The target was a DUF2203 domain-containing protein, with the sequence: MNYRHDKHFTIAEAIQSLYNHHSIIEKMQVLSQQLLSSGYDIRQHRSVPAKQTLPKEFTQLLDVIRKLESAGILVKDIEQGIVDFPHLRENGDEVYLCFKLGEELIQYWHSLDGGFISRQLLDQI

The starting nanobody, numbered sequentially rather than by an antibody scheme, was: QVQLQESGGGLVQAGGSLRLSCAASGNISGIKYSGWYRQAPGKEREFVAAITRLGLIYYADSVKGRFTISRDNAKNTVYLQMNSLKPEDTAVYYCASRLPSYWGQGTQVTVSS

This is the structural model for those sequences.
Amino acid sequence: MNYRHDKHFTIAEAIQSLYNHHSIIEKMQVLSQQLLSSGYDIRQHRSVPAKQTLPKEFTQLLDVIRKLESAGILVKDIEQGIVDFPHLRENGDEVYLCFKLGEELIQYWHSLDGGFISRQLLDQI
Amino acid sequence: QVQLQESGGGLVQAGGSLRLSCAASGNISGIKYSGWYRQAPGKEREFVAAITRLGLIYYADSVKGRFTISRDNAKNTVYLQMNSLKPEDTAVYYCASRLPSYWGQGTQVTVSS
């Protein structure tokens, strides 16, 4: 088997992990809003002037992203609070279970090469 | 704005059954999902079962086949039928209307060996 990820969640494991990390995902979104409102563009890849110091909120944002990713949760959109959980469907397909802040629970999945807009509702077990 | 009240806990012998209820009041139009979590002393709160507004049902592996979640929309109440109880099911059981924004006060379940 050639899977992209070493860690896979069952749906129940993803729900547990989401419960454990939900406040961290919320903090991620709050930190991104604070940085944006202060004029810092977290999505810029170009160098900043050498004298510019990093805001403490950016350091905190990197820490929360690292915590999520060390738990096997993939951060897909920082500002919208979109995360994915690698999952094996019953047919053996490797997919992502997908959650966005504001949704009631993990109810959607998409292919590894798809994205948020390609999400499909989970089948009833 | 939504108030959740758990009930139905108690002391039961191993192998016995209990039925927990989670009644919602207040602005109940805001209830989007119902889930049960439990916390034993010295342990993290863990997922037990959930039923979504769309009717998707999930169980933790440790309770699958023994517990059944159901919903009575006319009463705005979610039930957790717990059968074949084991001492390791001993915990405070909490219901939640969504992740992880609000909890009731919990109901104690104690399973004696």

All structures and changes in binding described here were predicted by computation, and none was observed experimentally.

The first design made the replacement T52S in the binder's CDR2, and the bottom line was that predicted binding was about the same. T52 had rested against target loop residues L105 and Q107 and hydrogen-bonded to Q107, whereas serine only grazed target E104 and Q107. Those threonine contacts apparently contributed little, and the starting sequence remained the baseline.

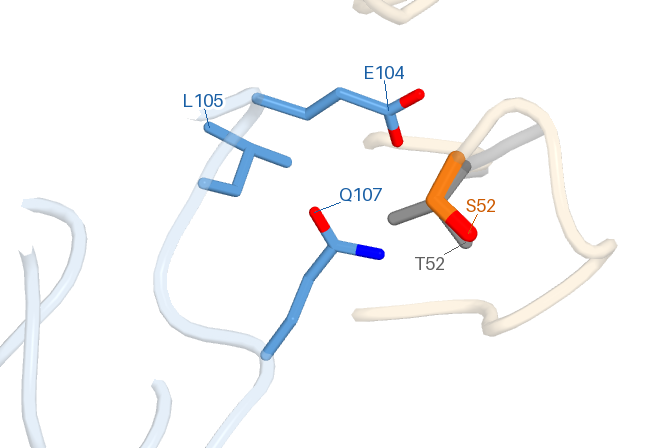
T52S beside target E104, L105 and Q107, with the old side chain in gray, the new one in orange and target residues in blue. Dashes in these pictures mark polar contacts in a single prediction; the text goes by what most predictions agree on, which may be fewer bonds.

The affinity of a design combining L56I and Y58F in CDR2 was predicted to sink below the baseline. I56 settled against target L121, where leucine had only skirted Q107 and L122. F58 kept the tyrosine's contacts with target I11, I15, L105 and L122 but lacked its hydroxyl. The contacts did not explain the decline, and neither replacement was kept.

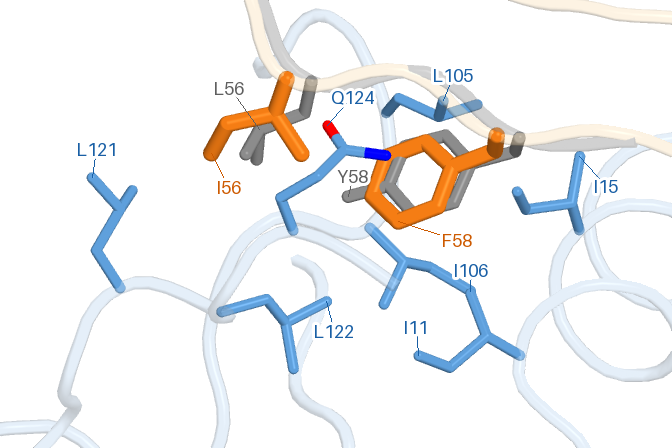
Y58F and L56I with target I11, I15, L105, I106, L121 and L122.

When L56M was made alone, the baseline was outperformed in predicted binding. Methionine turned the leucine's marginal contacts with target Q107 and L122 into steady packing, plausibly because a longer, unbranched chain could reach both loops. Binder Y33 and L54 lost packing against target E104 and L121, respectively, and binder D61 approached the like-charged target E13. L56M was carried forward.

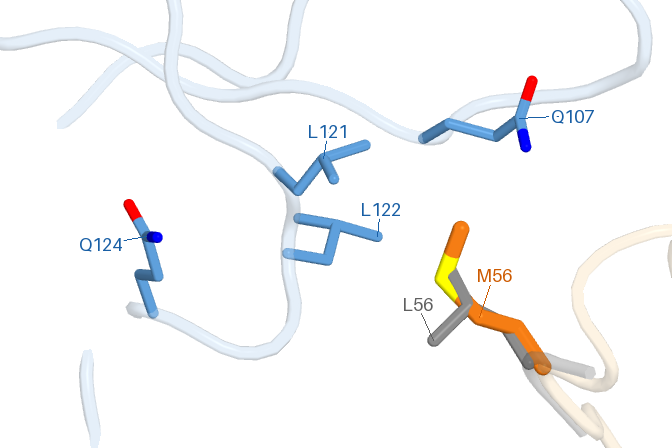
L56M with target Q107, L121, L122 and Q124.

With P100A in CDR3, the modelled complex seemed more loosely bound. Proline had lightly brushed target H22 and E26, while alanine lay against Y19. Binder L54 and L99 gained contacts, but Y58 lost its packing with target L105 and a hydrogen bond to the I106 backbone. Removing the rigid proline may have altered how the binder sat, and the replacement was discarded.

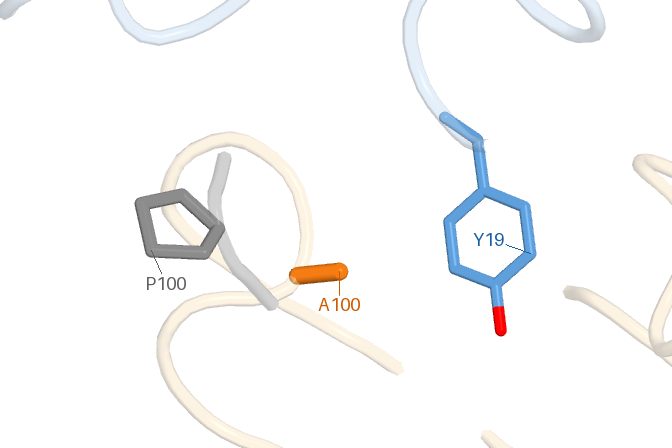
P100A beside target Y19, with the old binder laid onto the new pose.

For K32F in CDR1, the result was poorer predicted binding. The lysine's packing against target E104 gave way to a backbone hydrogen bond, and binder Y33 came to lie against that glutamate. Losing a positive charge beside an acidic residue may have outweighed these gains, and K32 was retained.

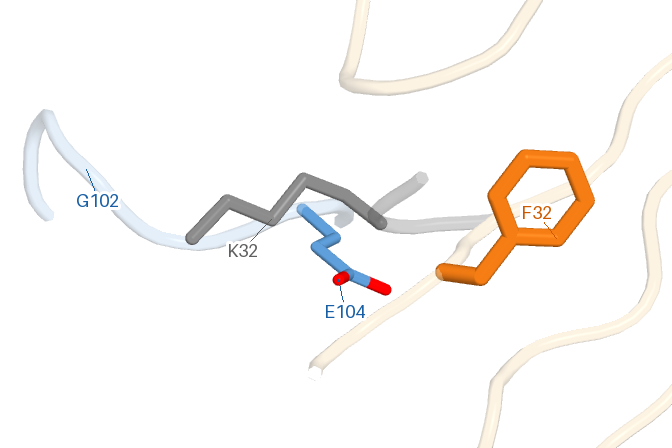
K32F with target G102 and E104.

The design pairing T52F in CDR2 with P100F in CDR3 rose above the baseline in computed affinity. F100 engaged target L18, Y19, H22 and L105, spanning helix and loop where proline had made little contact. F52 firmed up contact with target L105 and Q107, although binder Y58 lost its hold on L105 and I106. Burial of the F100 ring offered a plausible explanation, but the two effects were not separated, and both replacements entered the baseline.

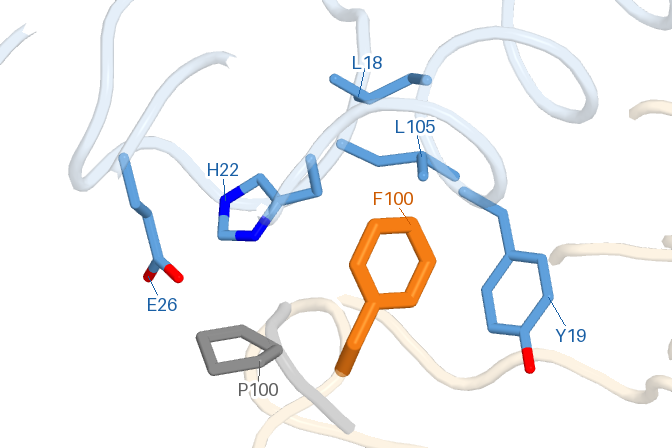
P100F with target L18, Y19, H22, E26 and L105.

When L54F in CDR2 and L99V in CDR3 were introduced, the baseline was predicted to remain by far the better binder. F54 lost the leucine's faint contact with target L121. V99 still met target H22 and F99 but exchanged L105 for E104, suggesting that the shorter side chain missed a useful hydrophobic partner. Neither replacement could be blamed individually.

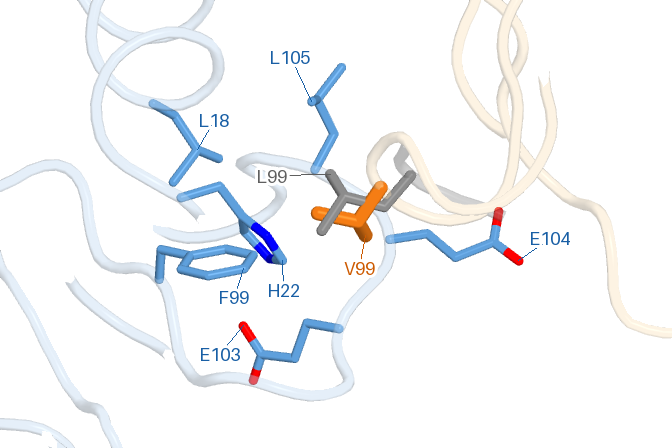
Binder L99V with target L18, H22, F99, E104 and L105.

With R98G in CDR3, the modelled complex seemed about as tightly bound as before. Arginine and glycine both made only glancing contact with target E104, so the positive side chain apparently had no firm interaction to lose. The baseline was unchanged.

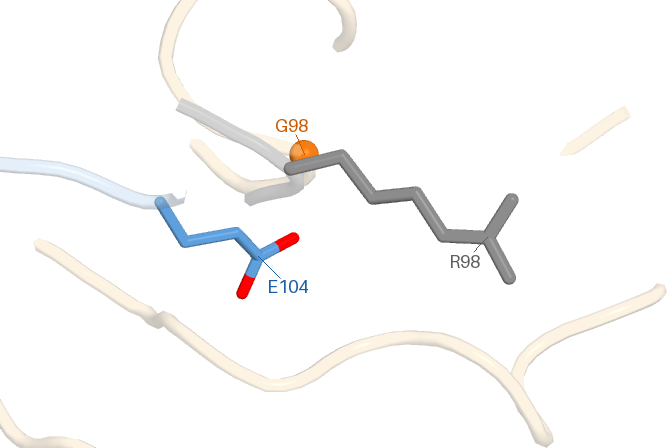
R98G beside target E104.

The outcome of F100L was much poorer predicted binding. Leucine preserved the CDR3 contacts with target Y19 and H22 but lost L18 and L105. Neighbouring binder L99 picked up target L18 and a backbone hydrogen bond to E104, evidently without compensating. Hydrophobicity alone seemed insufficient at this position, and F100 stayed.

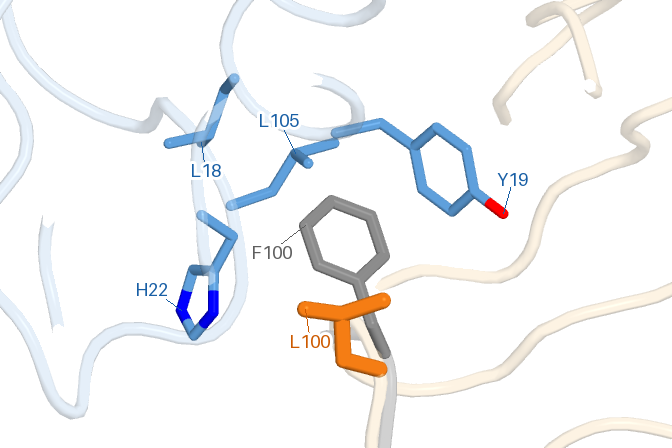
F100L with target L18, Y19, H22 and L105.

The predicted affinity of the F100S design fell far below the baseline. Small, polar serine scarcely reached target Y19 and abandoned the ring's other partners, probably leaving a largely nonpolar patch poorly covered. New packing of binder F47 against target Q16, and of binder L99 against target L18, did not rescue it.

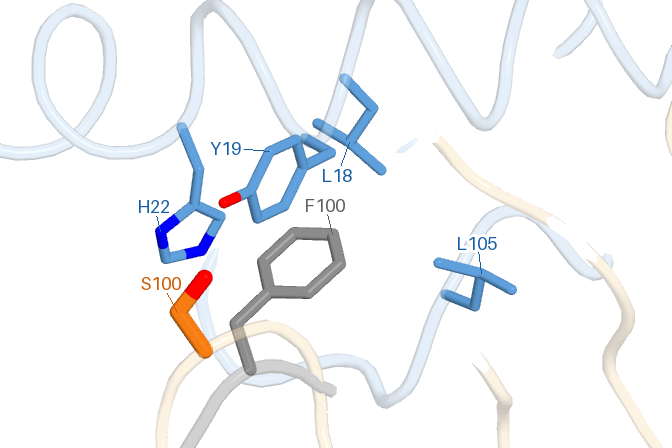
F100S with target L18, Y19, H22 and L105.

Once Y33V was made in CDR1, the baseline was still expected to be the better binder. Valine, like tyrosine, lay against target E104 and L105 and formed a backbone hydrogen bond to E104. The unchanged partners gave no clear explanation, although the larger ring may have covered this loop more fully.

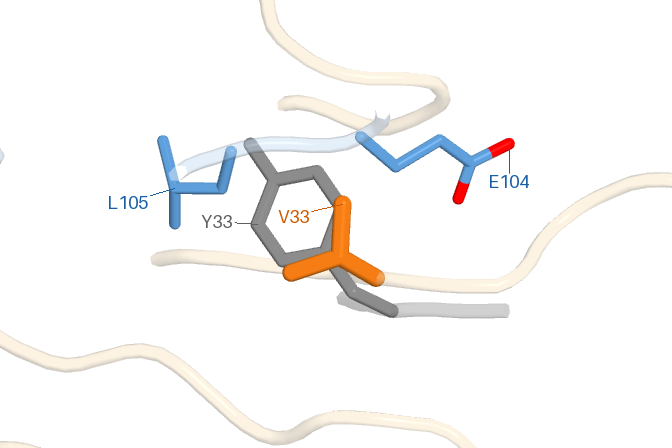
Y33V with target E104 and L105.

With S34T, L54R and R98G, one in each CDR, the modelled complex seemed more tightly bound. G98 formed a backbone hydrogen bond to target E104, which arginine had only grazed. Before and after, binder position 34 had no stable target contact and position 54 hardly reached target L121. Glycine's flexibility may have helped, but R98G alone had been neutral, so the gain appeared to require at least one of its companions. All three were carried forward.

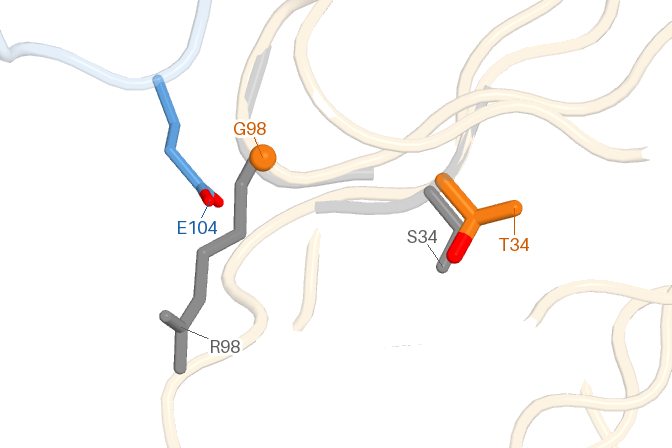
R98G and S34T with target E104.

The net effect of Y58F and Y59D in CDR2 with L99F in CDR3 was much poorer predicted binding. F58 added target I15 to its contacts with I11 and L122, while position 59 stayed at the fringe of target A12. The new ring at binder position 99 kept target H22 and F99 but traded E104 and L105 for L18 and L101. That shift, the missing hydroxyl or the added negative charge could each have contributed, and the set was dropped.

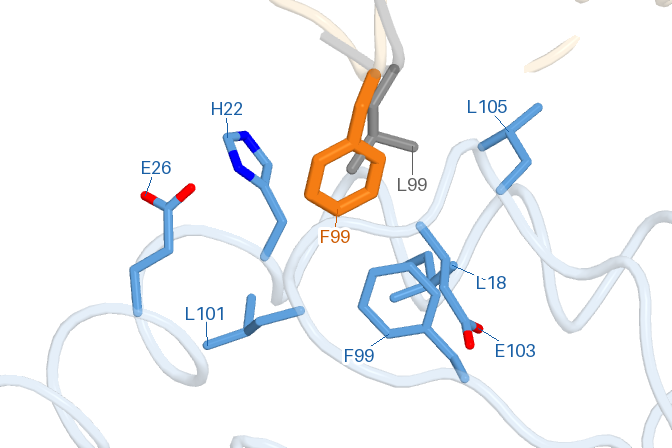
Binder L99F with target L18, H22, F99, L101 and L105.

A design carrying Y58V, L99W and F100M sank below the baseline in computed affinity. V58 kept target I11 but exchanged L122 for A12. W99 gained target L18 and a hydrogen bond to H22 while losing target F99. M100 retained only target Y19, and binder G98 lost its bond to target E104. Reduced packing at position 100 was a plausible cost, though it was not isolated here.

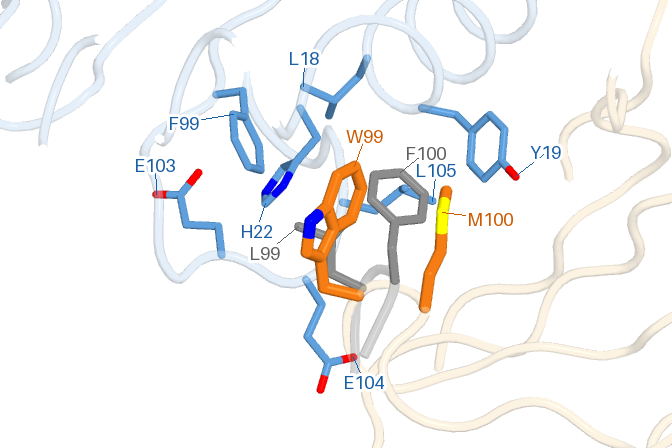
Binder L99W and F100M with target L18, Y19, H22, F99, E104 and L105.

When F100A was introduced, the baseline remained much the better binder in the prediction. A single methyl group only skimmed target Y19, leaving L18, H22 and L105 out of reach. Binder L99 took up target L18 and a backbone bond to E104 as G98 lost its own, an adjustment that apparently could not make up for the ring.

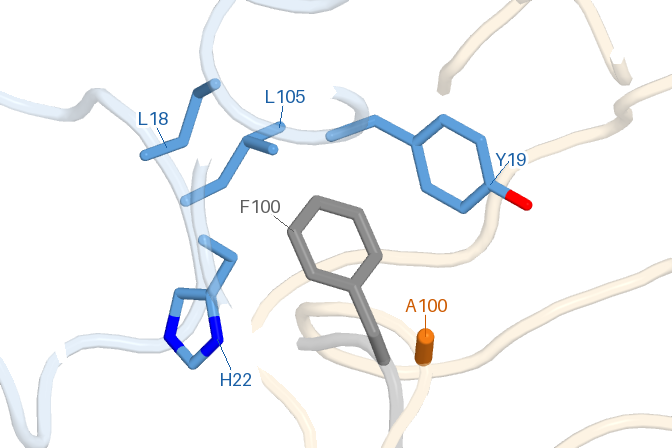
F100A with target L18, Y19, H22 and L105.

With F100L, now tested on the baseline containing T34, R54 and G98, the modelled complex seemed far more loosely bound. Of the phenylalanine's partners, leucine held only target Y19. A large loss in both backgrounds suggested that this site needed the breadth of a flat aromatic ring, and F100 was again retained.

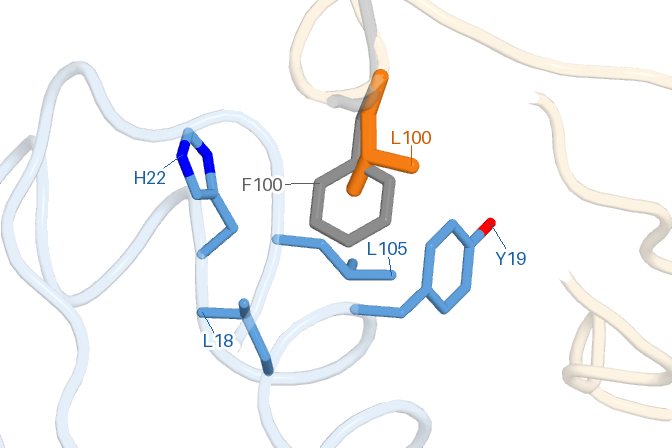
F100L among target L18, Y19, H22 and L105.

For F52V in CDR2, the bottom line was improved predicted binding. Valine kept target L105 and Q107 and added E104. Binder Y58 recovered its packing with target L105 and its hydrogen bond to the I106 backbone. Binder R53 gained a backbone bond to target E104 as K32 lost one, and binder M56 lost target D123. The bulky phenylalanine had probably crowded its neighbours, which also pointed to P100F as the source of the earlier joint gain. V52 entered the baseline.

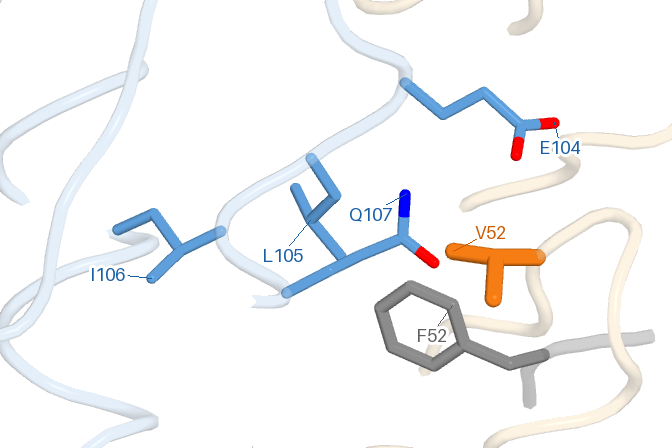
F52V with target E104, L105, I106 and Q107.

The predicted affinity of the design combining V52F and Y58S dropped below the baseline. F52 lay against target L105, I106 and Q107 but no longer E104, and binder R53 lost its bond to that glutamate. S58 made only faint contact with target I11 and I15, giving up L105, L122 and the hydrogen bond to I106. Because phenylalanine at position 52 had already fared worse than valine, the cost of losing the tyrosine could not be separated. Neither replacement was kept.

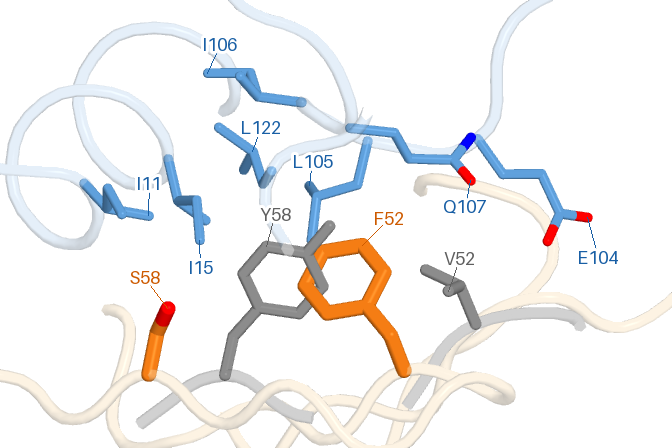
Y58S and V52F with target I11, I15, E104, L105, I106, Q107 and L122.

The best design overall carried S34T, T52V, L54R, L56M, R98G and P100F. It was predicted to bind far better than the starting nanobody, through a confidently modelled interface, and its sequence was: QVQLQESGGGLVQAGGSLRLSCAASGNISGIKYTGWYRQAPGKEREFVAAIVRRGMIYYADSVKGRFTISRDNAKNTVYLQMNSLKPEDTAVYYCASGLFSYWGQGTQVTVSS

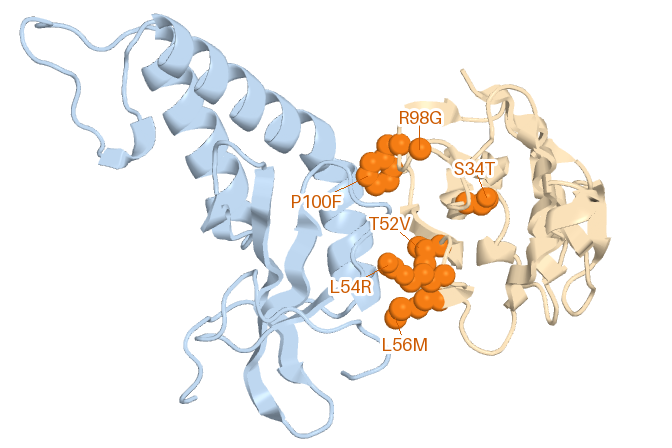
The whole final complex, with the target in pale blue, the binder in pale orange and side chains that differ from the start as orange spheres.

Taken together, the predictions favored a binder that covered both the target's helical surface from I11 to H22 and its loop from E104 to Q107. The clearest preference was for phenylalanine at binder position 100, against target L18, Y19 and H22, with binder L99 alongside meeting target H22, F99 and L105. In CDR2, they favored compact valine at 52, flexible methionine at 56 reaching target L122, and tyrosine at 58, which combined hydrophobic packing with a hydrogen bond to the target's I106 backbone. Binder Y33 and R53 held target E104 through backbone hydrogen bonds. The binder's framework residues Y37, R45, F47 and W103 covered target A12, I15, Q16 and Y19, but were never varied.

The predictions disfavored smaller or nonaromatic side chains at binder position 100, phenylalanine at 32 or in place of V52, and valine at 33. Every design that replaced binder Y58 or L99 also lost predicted affinity, although always alongside other changes, so the case for preserving those two residues was less direct.